# Tuning a nanobody against barstar

The target is a protein from Bacilli annotated as barstar, the inhibitor of the ribonuclease barnase.

Target sequence: MALNIKMIQCYSDLNETVVLDFMPCKEEDYDFIYDFYDQTNTEFLRIFETDYTRLIGPYLQPLFPLRDPITFELQPKFDSCFDQLLSKEDWEKLLDVLTFEALPNVIKKEKYFYESFISWHKKQLGWADMIMIEGNQ

Starting nanobody: QVQLQESGGGLVQAGGSLRLSCAASERLDDLNAMGWYRQAPGKEREFVATINREDETNYADSVKGRFTISRDNAKNTVYLQMNSLKPEDTAVYYCAAYKRVGRRYVRYWGQGTQVTVSS

Predicted structure:
Amino acid sequence: MALNIKMIQCYSDLNETVVLDFMPCKEEDYDFIYDFYDQTNTEFLRIFETDYTRLIGPYLQPLFPLRDPITFELQPKFDSCFDQLLSKEDWEKLLDVLTFEALPNVIKKEKYFYESFISWHKKQLGWADMIMIEGNQ
Amino acid sequence: QVQLQESGGGLVQAGGSLRLSCAASERLDDLNAMGWYRQAPGKEREFVATINREDETNYADSVKGRFTISRDNAKNTVYLQMNSLKPEDTAVYYCAAYKRVGRRYVRYWGQGTQVTVSS
């Protein structure tokens, strides 16, 4: 089955090869998350490195250290070389920061990017237990 | 790759206690965390408890105050002390281990041990 990828862009272009994928799942599906996505039409979100670095990273990185929702180990910083899980509560913190700190100070094309990112994650948190961040580096 | 062996299940009266054990094939300090899950007939497997390498614990609300997870590094074994057991605790209990393999945590499962709580 073809993957159901949603992409949003602001400053990046589709020729960029470094991406971050946001992959919601229920806890029971975590062990076989790639089979889950191969076997279902579940949507995941892709953003590109330029847009991460400029628009999301400045708000996500300061939230660390955060606890992994499965192991409870302290994650001292965001590290795109590892797949990272954030709890539903920690995603809600990020979305609040984006809503109250990022959105009031943006230009029009940035506003679309943030609103799309926020609304997509809020929708997924209605059903998912977690959203995994996967880089391709 | 990580092998887990549960023991200690059985039949117990409501209000009673059991201690489950899970022996790991690797040193516990080489595993990011260990935990317990349970699955009752016709239900989804549910989280019960975890313990990580720093001895930090987390429990499902339904067992908090009644169950205690602990570990013994010398024996490569994690325990689940279950007190004040109720019929709704009846399930197959699975040990799980979490290990970082490359970019992600991989979860390994034991075979499960039956716990039956009679009223």

The site on the target combines an acidic, partly helical stretch (Glu27, Tyr30, Asp31), a strand-and-loop segment from Arg67 to Glu73, and a loop carrying Cys81, Phe82 and Asp83. The nanobody meets it mainly through its binding loops, CDR1 to CDR3. Numbering is sequential along each chain and follows no antibody scheme.

Nothing here is measured; every structure and outcome is predicted. Each round mutates the best design so far, called the reference, which changes only when a variant beats it.

## Round 1: T50S/G102A/R107Q

With T50S/G102A/R107Q, the binder is predicted to bind much less readily, and no reliable pose emerges. Binder Thr50 and Gly102 only graze the target, whereas Arg107 in CDR3 forms salt bridges with target Glu27 and Asp31. Losing that charge is a likely cause, though it is not tested alone.

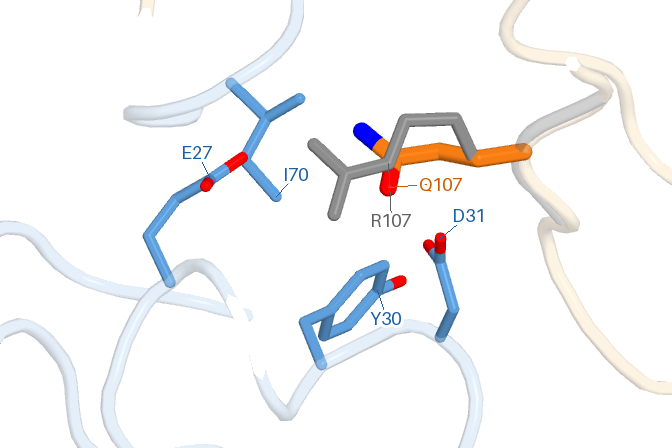
R107Q overlaid on the reference pose, with the old side chain gray, the new one orange, and target Glu27, Tyr30, Asp31 and Ile70 blue. Here and below, any dashes link polar atoms that lie close in one sampled model; the text follows the consensus of the predictions, so the two can differ.

## Round 2: N52E

N52E yields a binder expected to grip less firmly than the reference. Asn52 in CDR2 hydrogen-bonds to the backbone of target Thr71. The new pose is uncertain, but glutamate cannot donate such a bond and may be repelled by target Glu73.

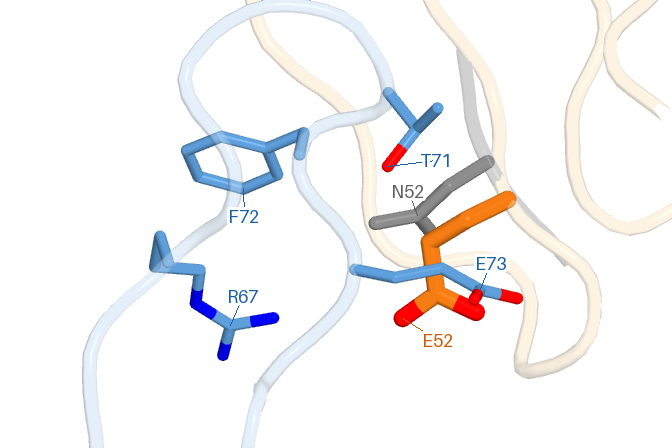
N52E beside target Arg67, Thr71, Phe72 and Glu73.

## Round 3: R100Y/R104K

Under R100Y/R104K, predicted affinity moves downward. In the reference, these CDR3 arginines rest against target Phe82 and Asp83, respectively. The variant cannot be placed reliably, so the contacts leave the cause open.

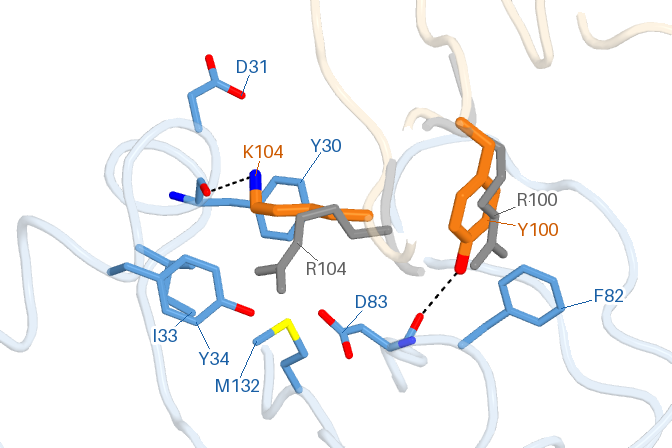
R100Y/R104K near target Tyr30, Phe82 and Asp83.

## Round 4: A33Q/T50V

Carrying A33Q/T50V, the binder is modelled as binding less readily. Ala33 in CDR1 sits against target Thr71, and Thr50 in CDR2 brushes target Ile70. Glutamine may crowd this spot, but the pose is unresolved and valine could also contribute.

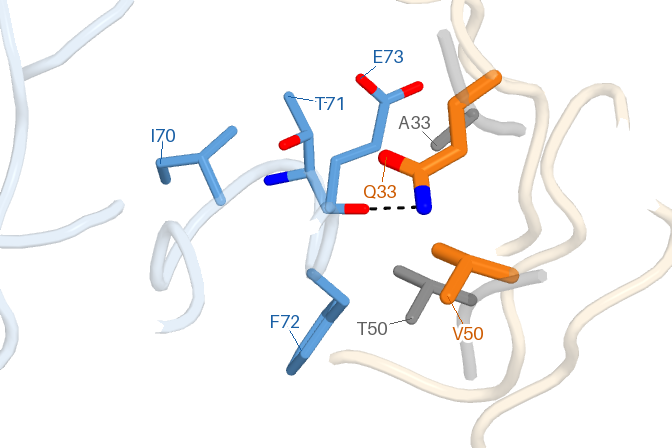
A33Q/T50V beside target Ile70 through Glu73.

## Round 5: R100G/R107K

R100G/R107K gives a far weaker predicted grip than the reference, with no dependable pose. Glycine removes the side chain lying on target Phe82. Lysine keeps the charge facing target Glu27 and Asp31, but may lack arginine's reach and hydrogen-bonding geometry.

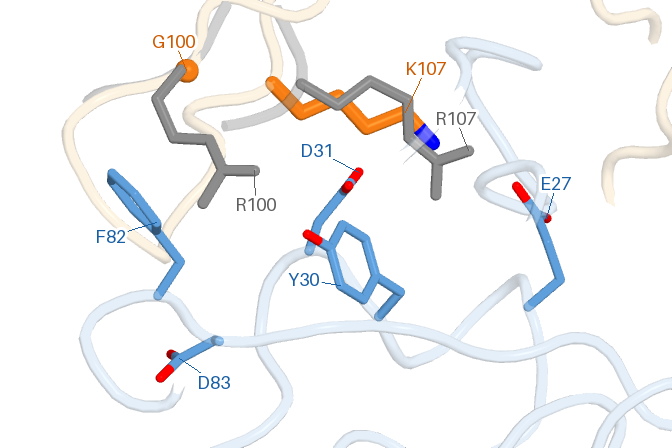
R100G/R107K overlaid on the reference pose, near target Glu27, Asp31 and Phe82.

## Round 6: N58G

Under N58G, computed affinity moves upward, and the variant becomes the reference. Asn58 in CDR2 leans on target Phe72, while glycine makes no lasting contact. The contacts do not explain the gain; relief of crowding or backbone strain is possible.

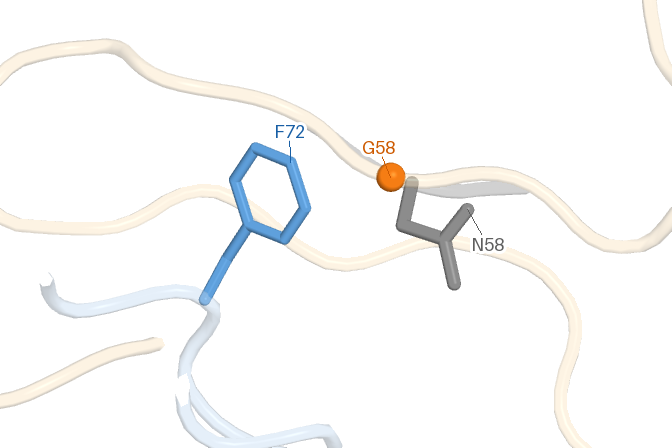
N58G beside target Phe72.

## Round 7: R103K/R104S

With R103K/R104S in CDR3, the binder is expected to bind less readily. Lys103 keeps the salt bridge to target Asp83 and adds one to Glu134, but loses the hydrogen bond to the target's Ser80 backbone. Binder Ser104 hydrogen-bonds to target Asp83 in place of Tyr30, and binder Tyr105 also loses its bond to Tyr30. These losses may outweigh the additions.

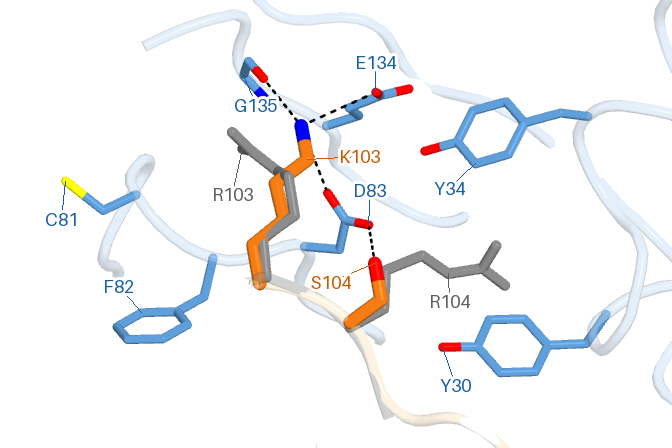
R103K/R104S near target Tyr30, Asp83 and Glu134.

## Round 8: E56D/Y98F

E56D/Y98F yields a firmer predicted grip, and both mutations carry forward. Asp56 in CDR2 retains the salt bridge to target Arg67, and Phe98 in CDR3 still lies against target Ile70 and Thr71. Dropping the hydroxyl may suit that partly nonpolar patch, but the unchanged contacts single out neither mutation.

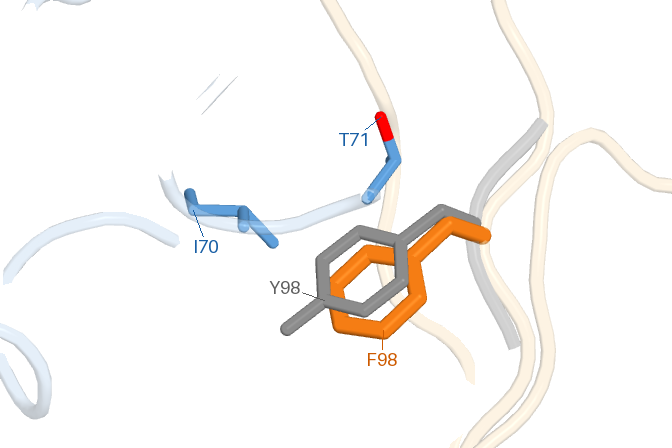
Y98F beside target Ile70 and Thr71.

## Round 9: F98D/R100F/R104Y

Under F98D/R100F/R104Y, predicted affinity falls steeply and no clear pose remains. Aspartate puts a charge where a ring met target Ile70, and the arginines touching target Phe82, Tyr30 and Asp83 are gone. A less positive CDR3 probably suits this acidic site poorly.

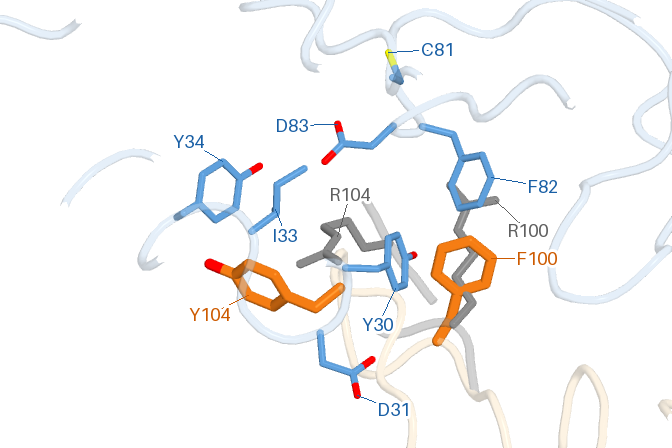
R100F/R104Y overlaid on the reference pose, near target Tyr30, Phe82 and Asp83.

## Round 10: R103K

With R103K alone, the binder is predicted to bind less readily. Lysine preserves the bonds to target Asp83 and Gly135, but not those to the Ser80 and Cys81 backbone. Binder Tyr105 also slips off target Phe82. Arginine's branched tip seems better able to engage this loop's carbonyls.

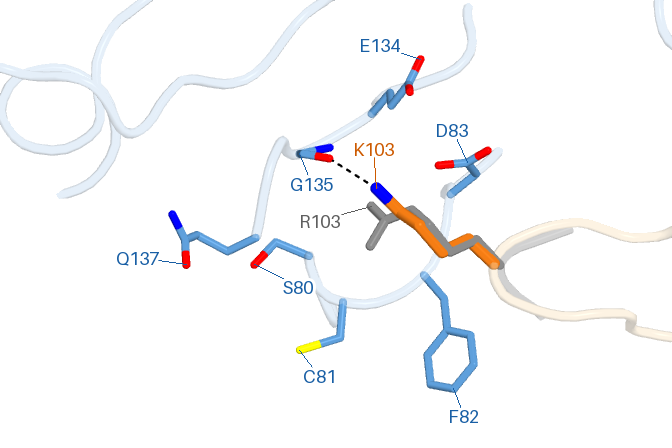
R103K among target Ser80, Cys81, Asp83 and Gly135.

## Round 11: Y105F/R107L

Y105F/R107L yields a binder expected to grip far less firmly, with its placement uncertain. Phenylalanine lacks the hydroxyl of Tyr105, a residue that hydrogen-bonds to target Thr71, Glu73 and Gln75. Leucine cannot form salt bridges with target Glu27 and Asp31. Either loss could matter.

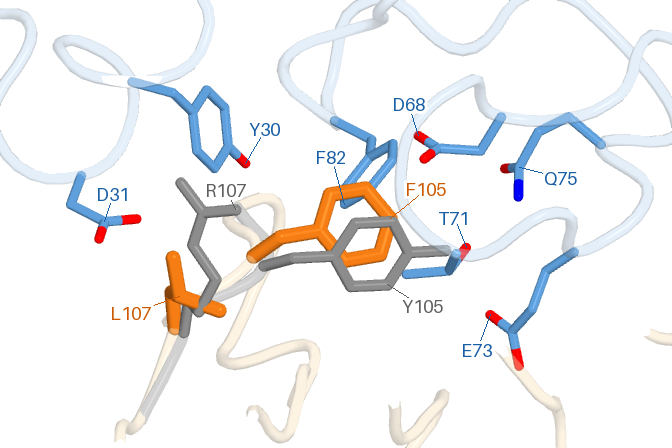
Y105F/R107L overlaid on the reference pose, near target Asp31, Thr71 and Glu73.

## Round 12: N52Y/R100N/R104S

Under N52Y/R100N/R104S, modelled affinity drops sharply, without a trustworthy pose. Tyrosine may be too bulky where Asn52 bonds to the backbone of target Thr71 and Phe72. The shorter CDR3 side chains may also give up packing against target Phe82 and Tyr30.

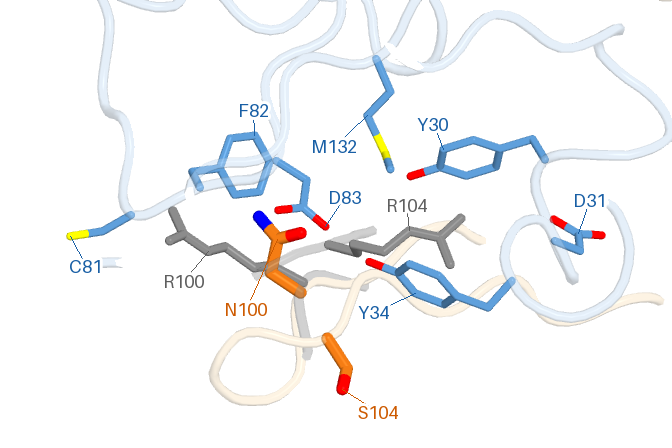
R100N/R104S overlaid on the reference pose, near target Tyr30, Phe82 and Asp83.

## Round 13: N52T/R103K/Y105P

Carrying N52T/R103K/Y105P, the binder is predicted to bind more readily and becomes the reference. Thr52 trades hydrogen bonds to the target backbone for packing against target Phe72 and Glu73. Pro105 gives up tyrosine's side-chain bonds, yet keeps its backbone bond to target Tyr30 and its contact with Thr71. Binder Phe98 now reaches Tyr30, while binder Arg53 loses its salt bridge to Glu73.

Lys103 still holds target Asp83. Since R103K alone is unfavorable, the gain probably comes from the other mutations or the combination, perhaps through proline stiffening CDR3.

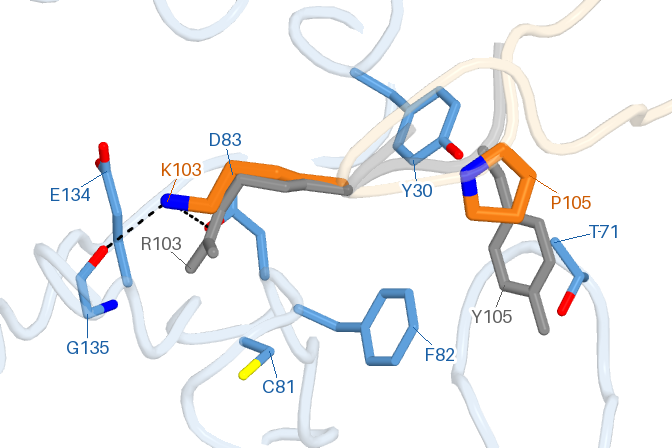
R103K/Y105P near target Tyr30, Thr71, Phe82 and Asp83.

## Round 14: F98Y/P105Y

F98Y/P105Y gives a much looser computed grip than the reference. Binder Tyr105 and Arg53 regain their bonds to target Glu73. However, target Tyr30 loses packing from binder positions 98 and 107 and a hydrogen bond from binder Arg104. The fit around Tyr30 appears to matter more than the restored bonds, though the reversions are not tested separately.

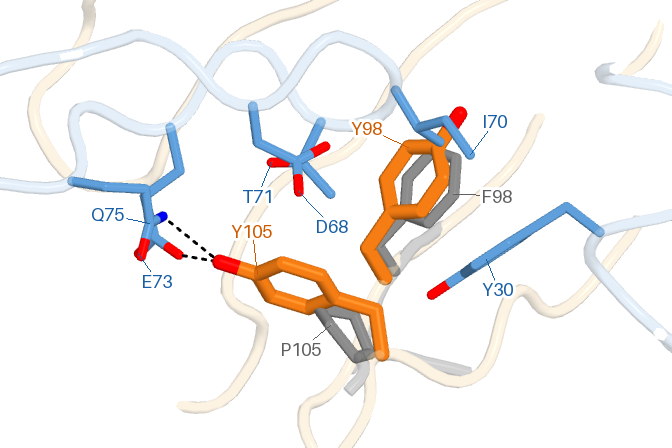
F98Y/P105Y near target Tyr30, Ile70, Thr71 and Glu73.

## Round 15: N32K/K103Q/R107H

Under N32K/K103Q/R107H, predicted affinity moves far downward and the pose is unresolved. In the reference, Asn32 in CDR1 hydrogen-bonds to target Glu73. Glutamine and mostly neutral histidine would forfeit the salt bridges to target Asp83, Glu27 and Asp31, a plausible reason for the drop.

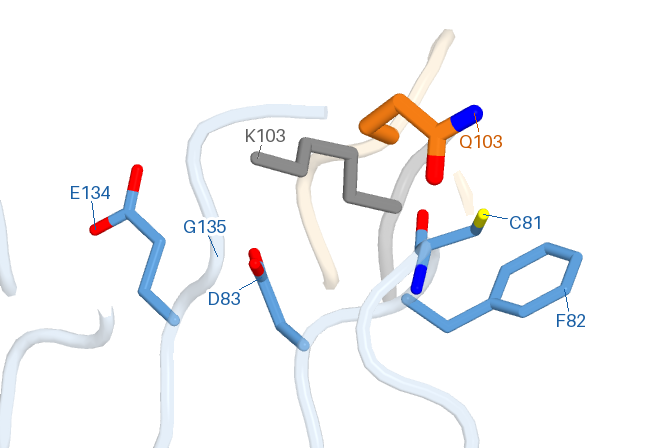
K103Q beside target Phe82, Asp83 and Gly135.

## Round 16: G58R/G102L/R107H

With G58R/G102L/R107H, the binder is expected to bind much less readily, and no convincing pose appears. Bulky residues replace glycines that skim target Phe72 and Phe82, which could strain the binder's loops. Histidine at 107 probably also weakens the pairing with target Glu27 and Asp31.

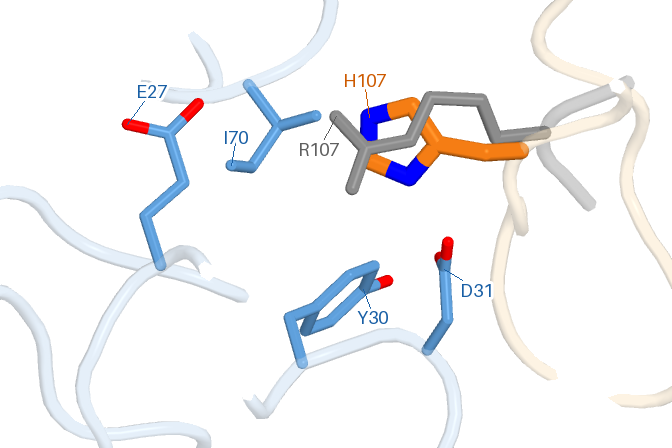
R107H near target Glu27, Tyr30 and Asp31.

## The final design

The best design comes from round 13 and carries N52T/E56D/N58G/Y98F/R103K/Y105P. It is predicted to bind far better than the starting nanobody, and its interface is modelled with confidence.

Final sequence: QVQLQESGGGLVQAGGSLRLSCAASERLDDLNAMGWYRQAPGKEREFVATITREDDTGYADSVKGRFTISRDNAKNTVYLQMNSLKPEDTAVYYCAAFKRVGKRPVRYWGQGTQVTVSS

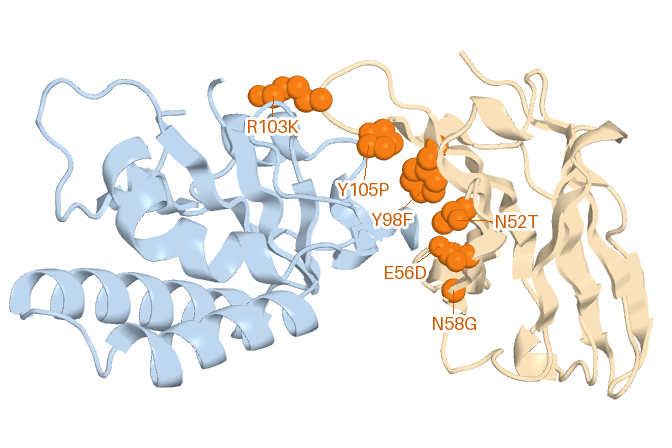
The final complex, with the target pale blue, the binder pale orange, and side chains that differ from the start as orange spheres.

## What this target wants

The predictions favor a positively charged CDR3 against the target's acids: binder Arg107 at Glu27 and Asp31, and a basic residue at binder position 103 for Asp83. Arginine beats lysine at 103 when compared directly. Binder Arg100 and Arg104 lie against target Phe82 and Tyr30. Every variant replacing Arg100, Arg104 or Arg107 fares worse, and far worse whenever Arg107 goes, although none of these positions is mutated alone.

Around target Tyr30, Ile70 and Thr71, the models prefer binder Phe98 with Pro105, suggesting that close nonpolar packing counts for more than extra hydroxyl bonds. In CDR2 they favor compact residues: threonine at 52, aspartate at 56 facing target Arg67, and glycine at 58, the only gain traced to a single mutation.

The predictions argue against glutamate at 52 and, more tentatively because the mutations come in groups, against charge at 98, bulk at 33, 52 or 58, and stripping positive charge from CDR3.